Side-chain swaps in a minibinder against a DUF1801 domain-containing protein

The target is a DUF1801 domain-containing protein from a Flavobacteriales bacterium.

Target sequence: MSFTAQLNQLQTALRHTRARMLAPLDQRQLQLPTDPEVYVEDVLHYVMDEVGRDLRTMGHVLAEDMSFKDEVNHYPLYHLHLAGGDVLNLHFTGQYPETLFLTISKGFRRPEQFSDARMAHVTLGVNMDPNRLLLAILDGLNRFGH

Starting binder sequence: GPLTPERRARRERRGEKFIEESLAALRLALDQTGLSEERKARIEDAVLPILVERVARWLAAGEAR

A model of the two together, with the target as the first chain:
């Protein structure tokens, strides 16, 4: 399967994840935490775990880089291992709750190496509940896939 | 902040998920080689204790915070 076809599978899977997550939850009642560490644990990890579960059914592996967390940057780096052998990096940055950014790049890379790769950047903004987060990731994958 | 029993349980589940995802990523990479299933299994068996030790260190670091 081509790289482009795999990107289309990712978007399909994320749309499925979004639909599945919205059905059991009342998103209108969600109160987002103010502490970035709690946001990562309760919102970001939760969303990415659900995404990873659905991607796994298509042969893709979403894995958090456990060695990439410092005391200043609480946000994770994910490596998305495509079934075809390519790797995408999903790097979250920003100053929660005011800003959150997502950078998507190709290749198994550390953040300092991202500047020499094809990238998509998405500003996530404030109030990034699970639904908005999934839509932002979809936007990032769409921009990356041009 | 201090670890509640619920947060500790979440961290333990994250460690387990890390091991599962890393082995899955390793298998995906190994399946693109010409190695026999026996050799792939031996590589996975060699990698597993490394992943377990990494999680143990990560969990211990969180307890010290």
């Amino acid at each position: 399967m081509s790289f482009t076809a795999q990107l289309n599978q990712l978007q399909t899977a994320l749309r499925h994840t979004r639909a599945r997550m919205l059905a059991p939850l009342d998103q209108r009642q969600l109160q987002l935490p103010t502490d970035p560490e709690v946001y990562v644990e309760d919102v970001l990890h939760y969303v990415m775990d659900e995404v990873g579960r659905d991607l796994r059914t298509m042969g893709h592996v979403l894995a958090e880089d456990m060695s990439f967390k410092d005391e200043v940057n609480h946000y994770p780096l994910y490596h998305l291992h495509l079934a075809g052998g390519d790797v995408l990096n999903l790097h979250f940055t920003g100053q929660y709750p005011e800003t959150l950014f997502l950078t998507i790049s190709k290749g198994f890379r550390r953040p300092e190496q991202f500047s020499d790769a094809r990238m998509a950047h998405v500003t996530l903004g404030v109030n990034m509940d699970p639904n908005r987060l999934l839509l932002a990731i979809l936007d990032g994958l769409n921009r990356f896939g041009h | 902040g201090p670890l509640t029993p619920e947060r500790r349980a979440r961290r333990e589940r994250r460690g387990e998920k890390f091991i599962e995802e890393s082995l899955a990523a390793l298998r995906l990479a190994l399946d693109q080689t010409g190695l026999s299933e026996e050799r792939k299994a031996r590589i996975e068996d060699a990698v597993l204790p490394i992943l377990v030790e990494r999680v143990a260190r990560w969990l211990a670091a969180g307890e010290a915070r």

Every structure, gain, loss and tie described here is a computed estimate, not a measurement.

The first mutant carries A29H, in helix 1 of the binder, where the alanine has no lasting contact with the target. Engagement with the target is predicted to intensify greatly. The histidine hydrogen-bonds to target H81 and rests against target G85, while binder L28 gains contact with target L82 and binder R10 loses a salt bridge to target D42. The longer, polar side chain probably anchors this end of the helix. This mutant becomes the parent, the best design so far, on which further swaps are made.

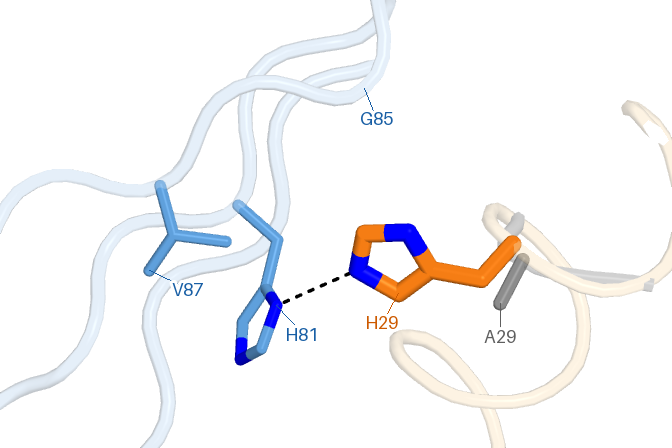
The A29H swap beside target H81, G85 and V87, with the old side chain in gray, the new one in orange and target residues in blue. The close-ups each come from a single predicted structure, whose polar contacts are dashed; only those that persist from model to model count as bonds in the text.

R14K changes a helix 1 arginine that lies against target H45 and forms salt bridges with target D49 and E64. In the computed assessment, the mutant falls far short of the parent. Lysine keeps the E64 bridge, hydrogen-bonds to H45 and touches target M66, and binder R10 regains target D42, but the D49 bridge is gone. Charge alone seems insufficient: arginine's broad guanidinium group can span carboxylates that a compact amine cannot. R14 stays.

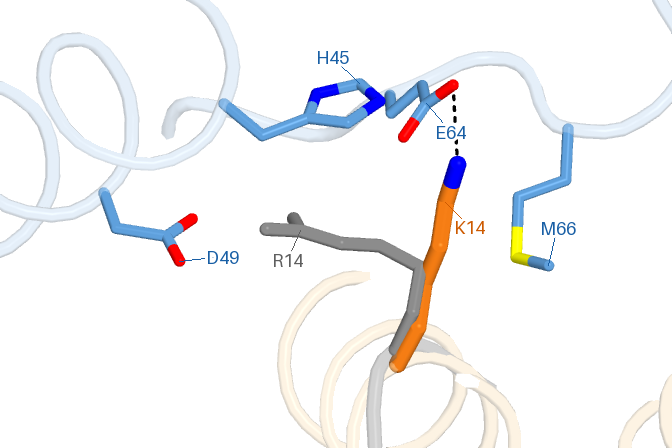
R14K with target H45, D49, E64 and M66.

H29F replaces the histidine that bonds to target H81 and leans on target G85. In a word, the prediction is worse, and by a wide margin. Phenylalanine finds no stable contact, and binder L28 loses its hold on target L82. Since a phenyl ring has no nitrogen to form the hydrogen bond, histidine's value probably lies in its polarity more than its bulk. H29 is kept.

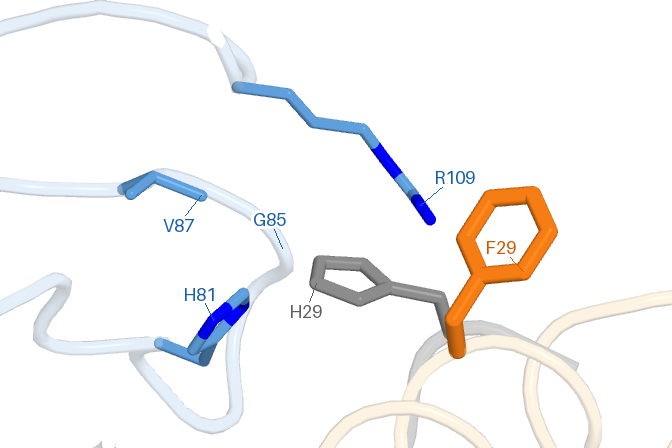
H29F with target H81, G85, V87 and R109.

E21D shortens a helix 1 glutamate that touches target A63 and sits near the like charge of target D49. Relative to the parent, the swap makes the modelled interaction stronger. Aspartate still touches A63, but it is no longer close to D49 and forms a salt bridge with target R56. Removing a methylene group appears to trade a repulsion for an attraction without changing the net charge. E21D joins A29H in the parent.

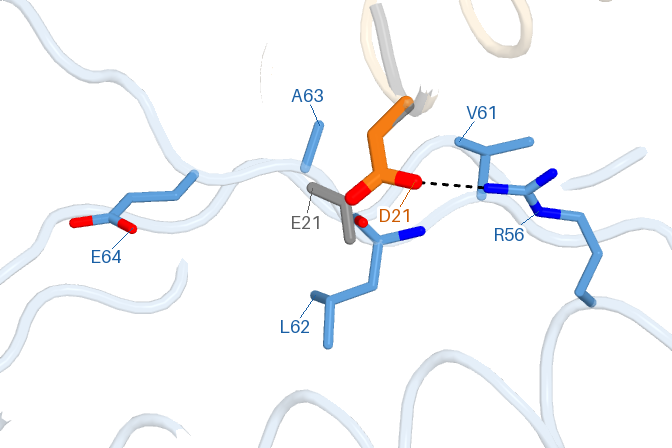
E21D with target R56, V61, L62, A63 and E64.

Q32K alters a glutamine near the end of helix 1 that, in the parent, hydrogen-bonds to the backbone of target A83. If tested, this mutant is expected to come out about level with the parent. Lysine keeps that bond and adds contact with target G84 and G85. Either side chain can donate a hydrogen bond, and the added contact seems to be worth little. The parent retains Q32.

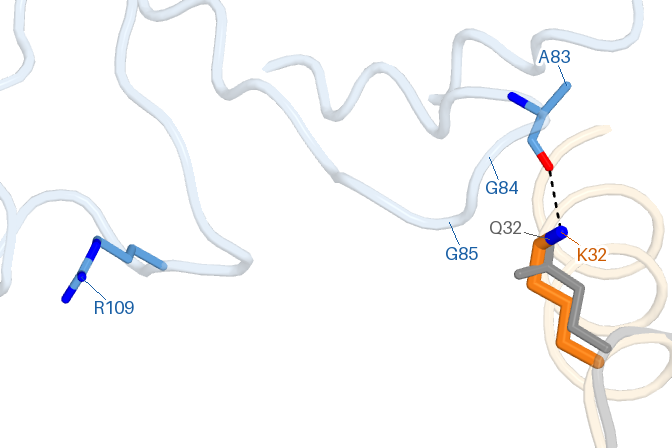
Q32K with target A83, G84, G85 and R109.

R54I falls in helix 2, where the arginine lies against target M66 and S67. The mutant's engagement with the target is predicted to grow. Isoleucine touches the same residues, so the contacts alone do not explain the gain. One possibility is that a compact hydrophobic side chain suits the methionine better than a flexible, charged one that has no salt bridge to the target. R54I is carried forward with A29H and E21D.

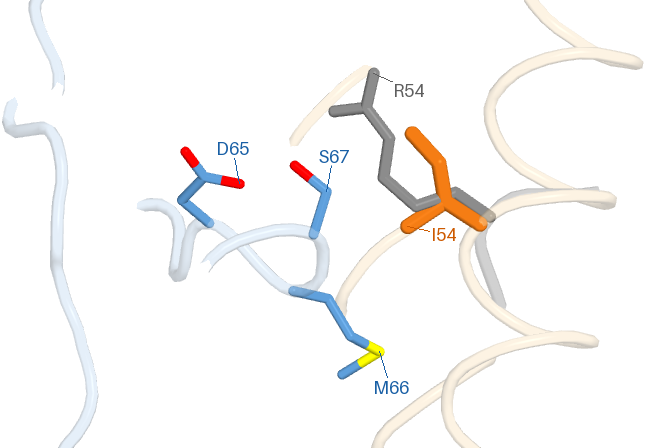
R54I with target D65, M66 and S67.

L28R replaces the helix 1 leucine that nestles against target L82. As modelled, the mutant greatly underperforms the parent. Arginine leaves L82, lies against target G59 and bonds to its backbone, bringing its positive charge close to target R56. Lost nonpolar contact and charge repulsion probably outweigh the new hydrogen bond, and the swap is dropped.

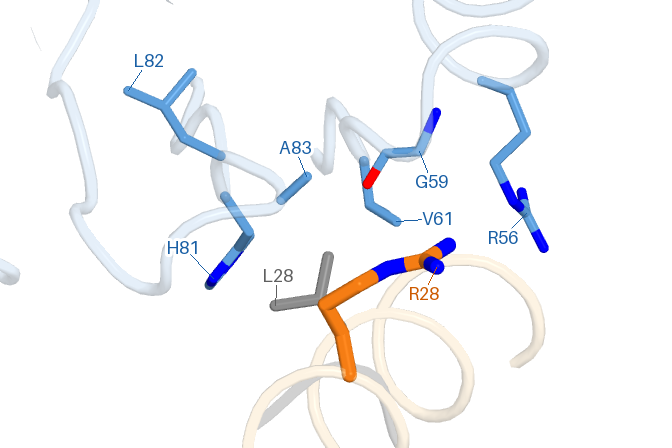
L28R with target R56, G59, V61, H81, L82 and A83.

F18A removes a helix 1 aromatic ring that rests on target D65 and M66. The one-word summary of the prediction is neutral. Alanine still reaches M66. Elsewhere, binder R11 gains a salt bridge to target E41 and binder V55 settles against target M66, while binder R14 loses its bridge to target D49. These shifts may offset one another, or the ring may contribute little. The parent keeps F18.

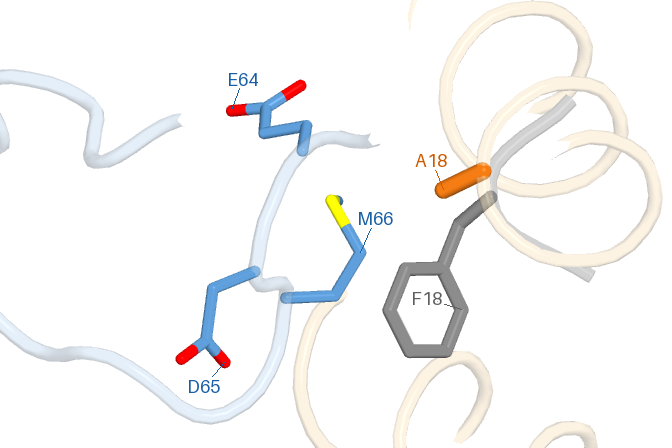
F18A with target E64, D65 and M66.

L28Y puts a tyrosine in place of the leucine that contacts target L82. Compared with the parent, the predicted interaction is much weaker. Tyrosine lies along target G59, H60 and V61 and hydrogen-bonds to the G59 backbone, but it does not touch L82. The ring apparently cannot sit where leucine does, and a wider spread of contacts is no substitute. L28 remains.

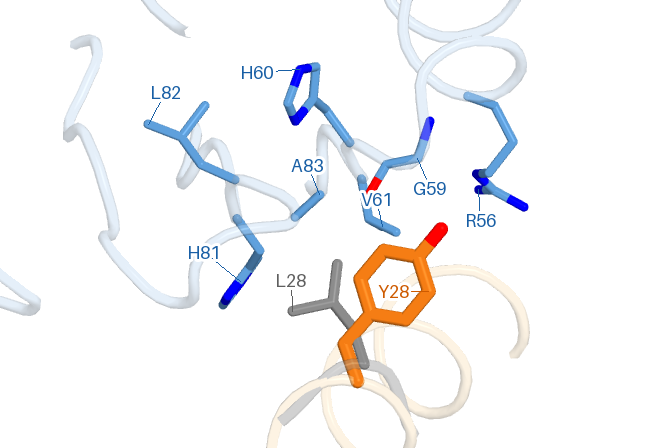
L28Y with target R56, G59, H60, V61, H81, L82 and A83.

V55T changes a helix 2 valine that only grazes target M66. In a test, the mutant would be expected to roughly match the parent. Threonine, similar in shape but more polar, makes no persistent contact with the target. So marginal a contact probably leaves little to lose. The swap is not adopted.

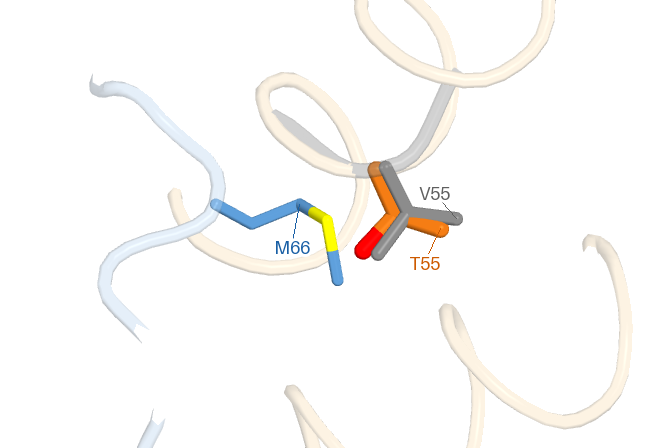
V55T with target M66.

V52R replaces another helix 2 valine, one with no regular partner on the target. Predicted engagement holds about steady. Arginine finds no partner either, which suggests that this position lies outside the interface and can absorb a large change in size and charge. The parent is unchanged.

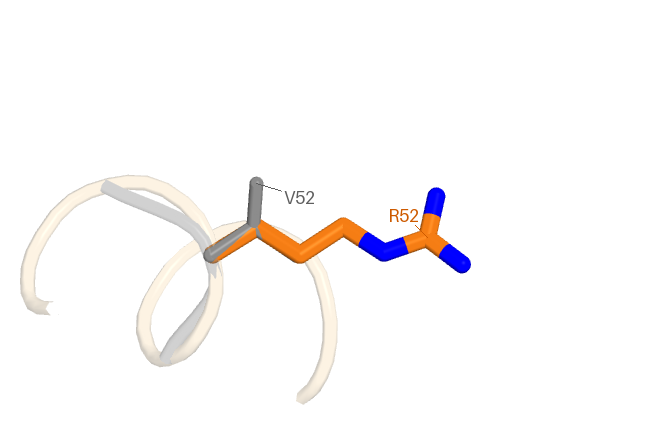
V52R, with no target residue near enough to be drawn.

R14M exchanges the arginine that touches target H45 and bridges target D49 and E64 for methionine. Assessed computationally, the mutant performs far below the parent. Methionine lies against target E41 and H45 but cannot form salt bridges. Binder R11 takes over the bridge to E41 from binder R10, and the backbone of binder G1 bonds to target D35. These adjustments apparently cannot make up for the lost pairing with D49 and E64, so R14 stays.

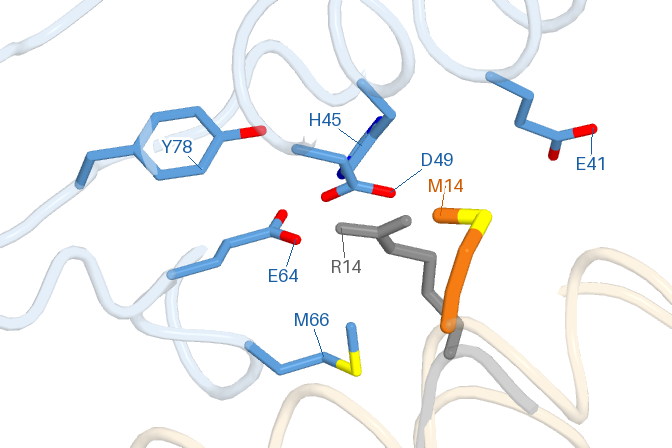
R14M with target E41, H45, D49, E64, M66 and Y78.

R10L replaces a helix 1 arginine that forms salt bridges with target E41 and D42 in the parent. Put in a word, the computed effect is neutral. Leucine only brushes those residues, but binder R7 picks up D42, and binder R11 pairs with target E37 and E41. Neighbouring arginines seem able to cover for one another along this acidic patch. The swap is not carried forward.

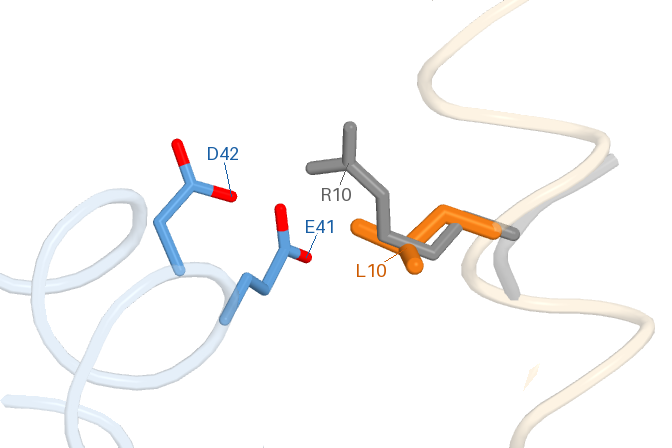
R10L with target E41 and D42.

L28F substitutes phenylalanine for the leucine resting on target L82. Relative to the parent, it makes the modelled interaction far weaker. The ring contacts target G59 and V61 instead of L82, much as tyrosine does. Because phenylalanine is wholly nonpolar, the likely lesson is that this site selects for shape as well as hydrophobicity. The leucine is retained.

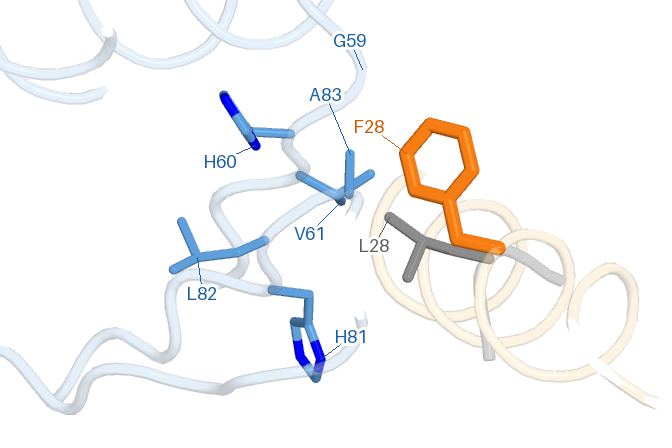
L28F with target G59, H60, V61, H81, L82 and A83.

L28Q trades the same leucine, with its contact to target L82, for a polar side chain of similar size. If tested, the mutant is predicted to finish behind the parent. Glutamine hydrogen-bonds to the backbone of target H81 and L82. Staying near leucine's site may explain why it costs less than arginine or the aromatic rings, though its bonds seem not to repay the lost nonpolar packing. The parent stands.

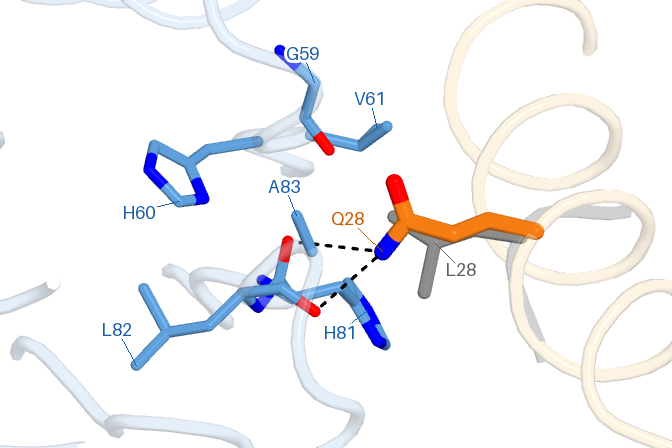
L28Q with target G59, H60, V61, H81, L82 and A83.

R7K changes an arginine early in helix 1 that pairs with target E37 and E41. Engagement with the target is expected to remain much the same. Lysine keeps the salt bridge to E37 and gives up E41. A positive charge appears to be enough here, in contrast to binder position 14, perhaps because binder R10 also serves E41. The parent keeps R7.

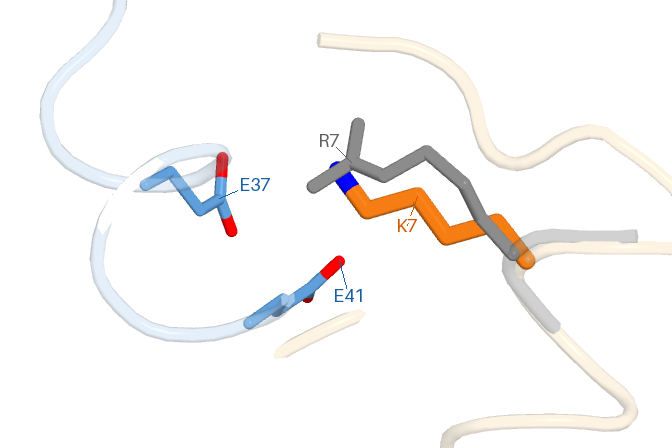
R7K with target E37 and E41.

F18L puts leucine in place of the ring that contacts target D65 and M66. By the computed assessment, the mutant underperforms the parent. Leucine touches target E64 and M66. Binder A25 loses contact with target V61, binder I54 loses target S67, and binder R65 comes near the like charge of target K69. Since alanine is tolerated here, loss of the ring is not a sufficient explanation, and the branched leucine may instead nudge the binder into a poorer seating. F18 stays.

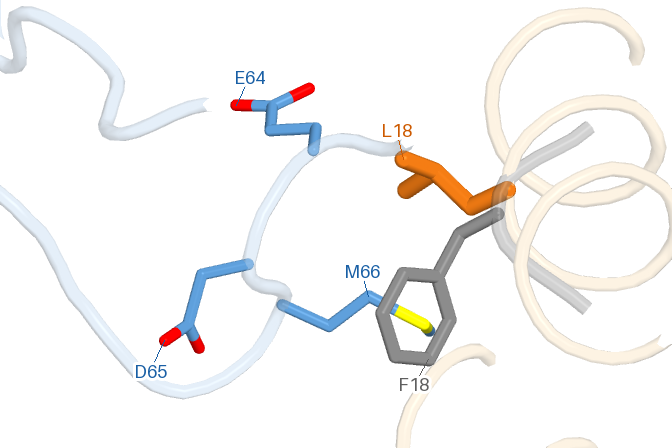
F18L with target E64, D65 and M66.

R14N installs a short, neutral amide where arginine touches target H45 and pairs with target D49 and E64. The prediction, in a word, is worse. Asparagine keeps the H45 contact but neither salt bridge, while binder R7 gains contact with target V38. As with lysine and methionine, failure to span D49 and E64 is the probable cause, although the contacts do not show why this loss is smaller. The swap is set aside.

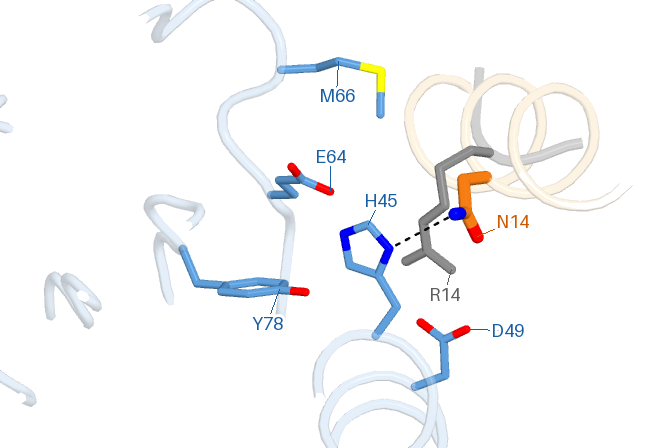
R14N with target H45, D49, E64, M66 and Y78.

L28A trims the leucine that meets target L82 down to a methyl group. Against the parent, the predicted interaction is weaker. Alanine makes no lasting contact with the target, which suggests that leucine's packing is useful in itself. The penalty is milder than for arginine, tyrosine or phenylalanine, so a gap here may be easier to bear than misplaced bulk. L28 is kept.

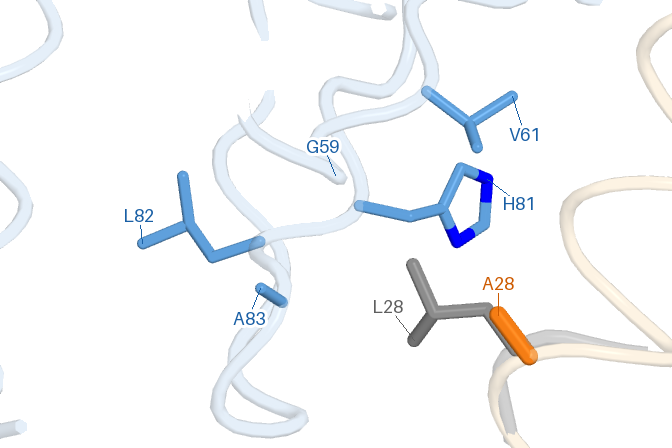
L28A with target G59, V61, H81, L82 and A83.

The best design overall carries A29H, E21D and R54I. It is predicted to bind far better than the starting design, and its interface is modelled with confidence.

Final binder sequence: GPLTPERRARRERRGEKFIEDSLAALRLHLDQTGLSEERKARIEDAVLPILVEIVARWLAAGEAR

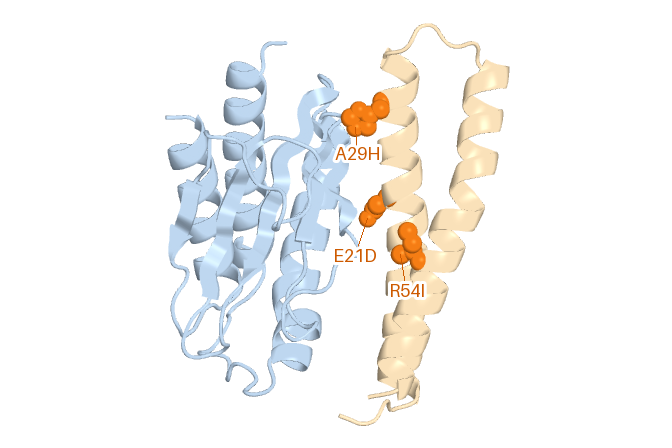
The whole final complex, with the target in pale blue, the binder in pale orange and the side chains that differ from the start as orange spheres.

Against this target, the predictions favor a binder whose first helix presents closely matched side chains at positions 14, 21, 28 and 29. They favor arginine at 14, spanning target D49 and E64, and aspartate at 21, pairing with target R56 while staying clear of D49. At 28 they favor leucine, a medium-sized aliphatic side chain that fits against target L82, and at 29 histidine, which hydrogen-bonds to target H81. On helix 2, isoleucine is preferred to arginine at 54, where it joins binder F18 and W58 around target M66.

The predictions are more permissive at binder positions 7 and 10, where nearby arginines appear to share the target's acidic E37, E41 and D42, and the swaps tried at 32, 52 and 55 make little difference. Binder position 18 accepts phenylalanine or alanine but fares worse with leucine. The changes to avoid are replacing binder R14, even with lysine, exchanging the polar ring of H29 for a nonpolar one, and making position 28 smaller, polar or, above all, aromatic or positively charged.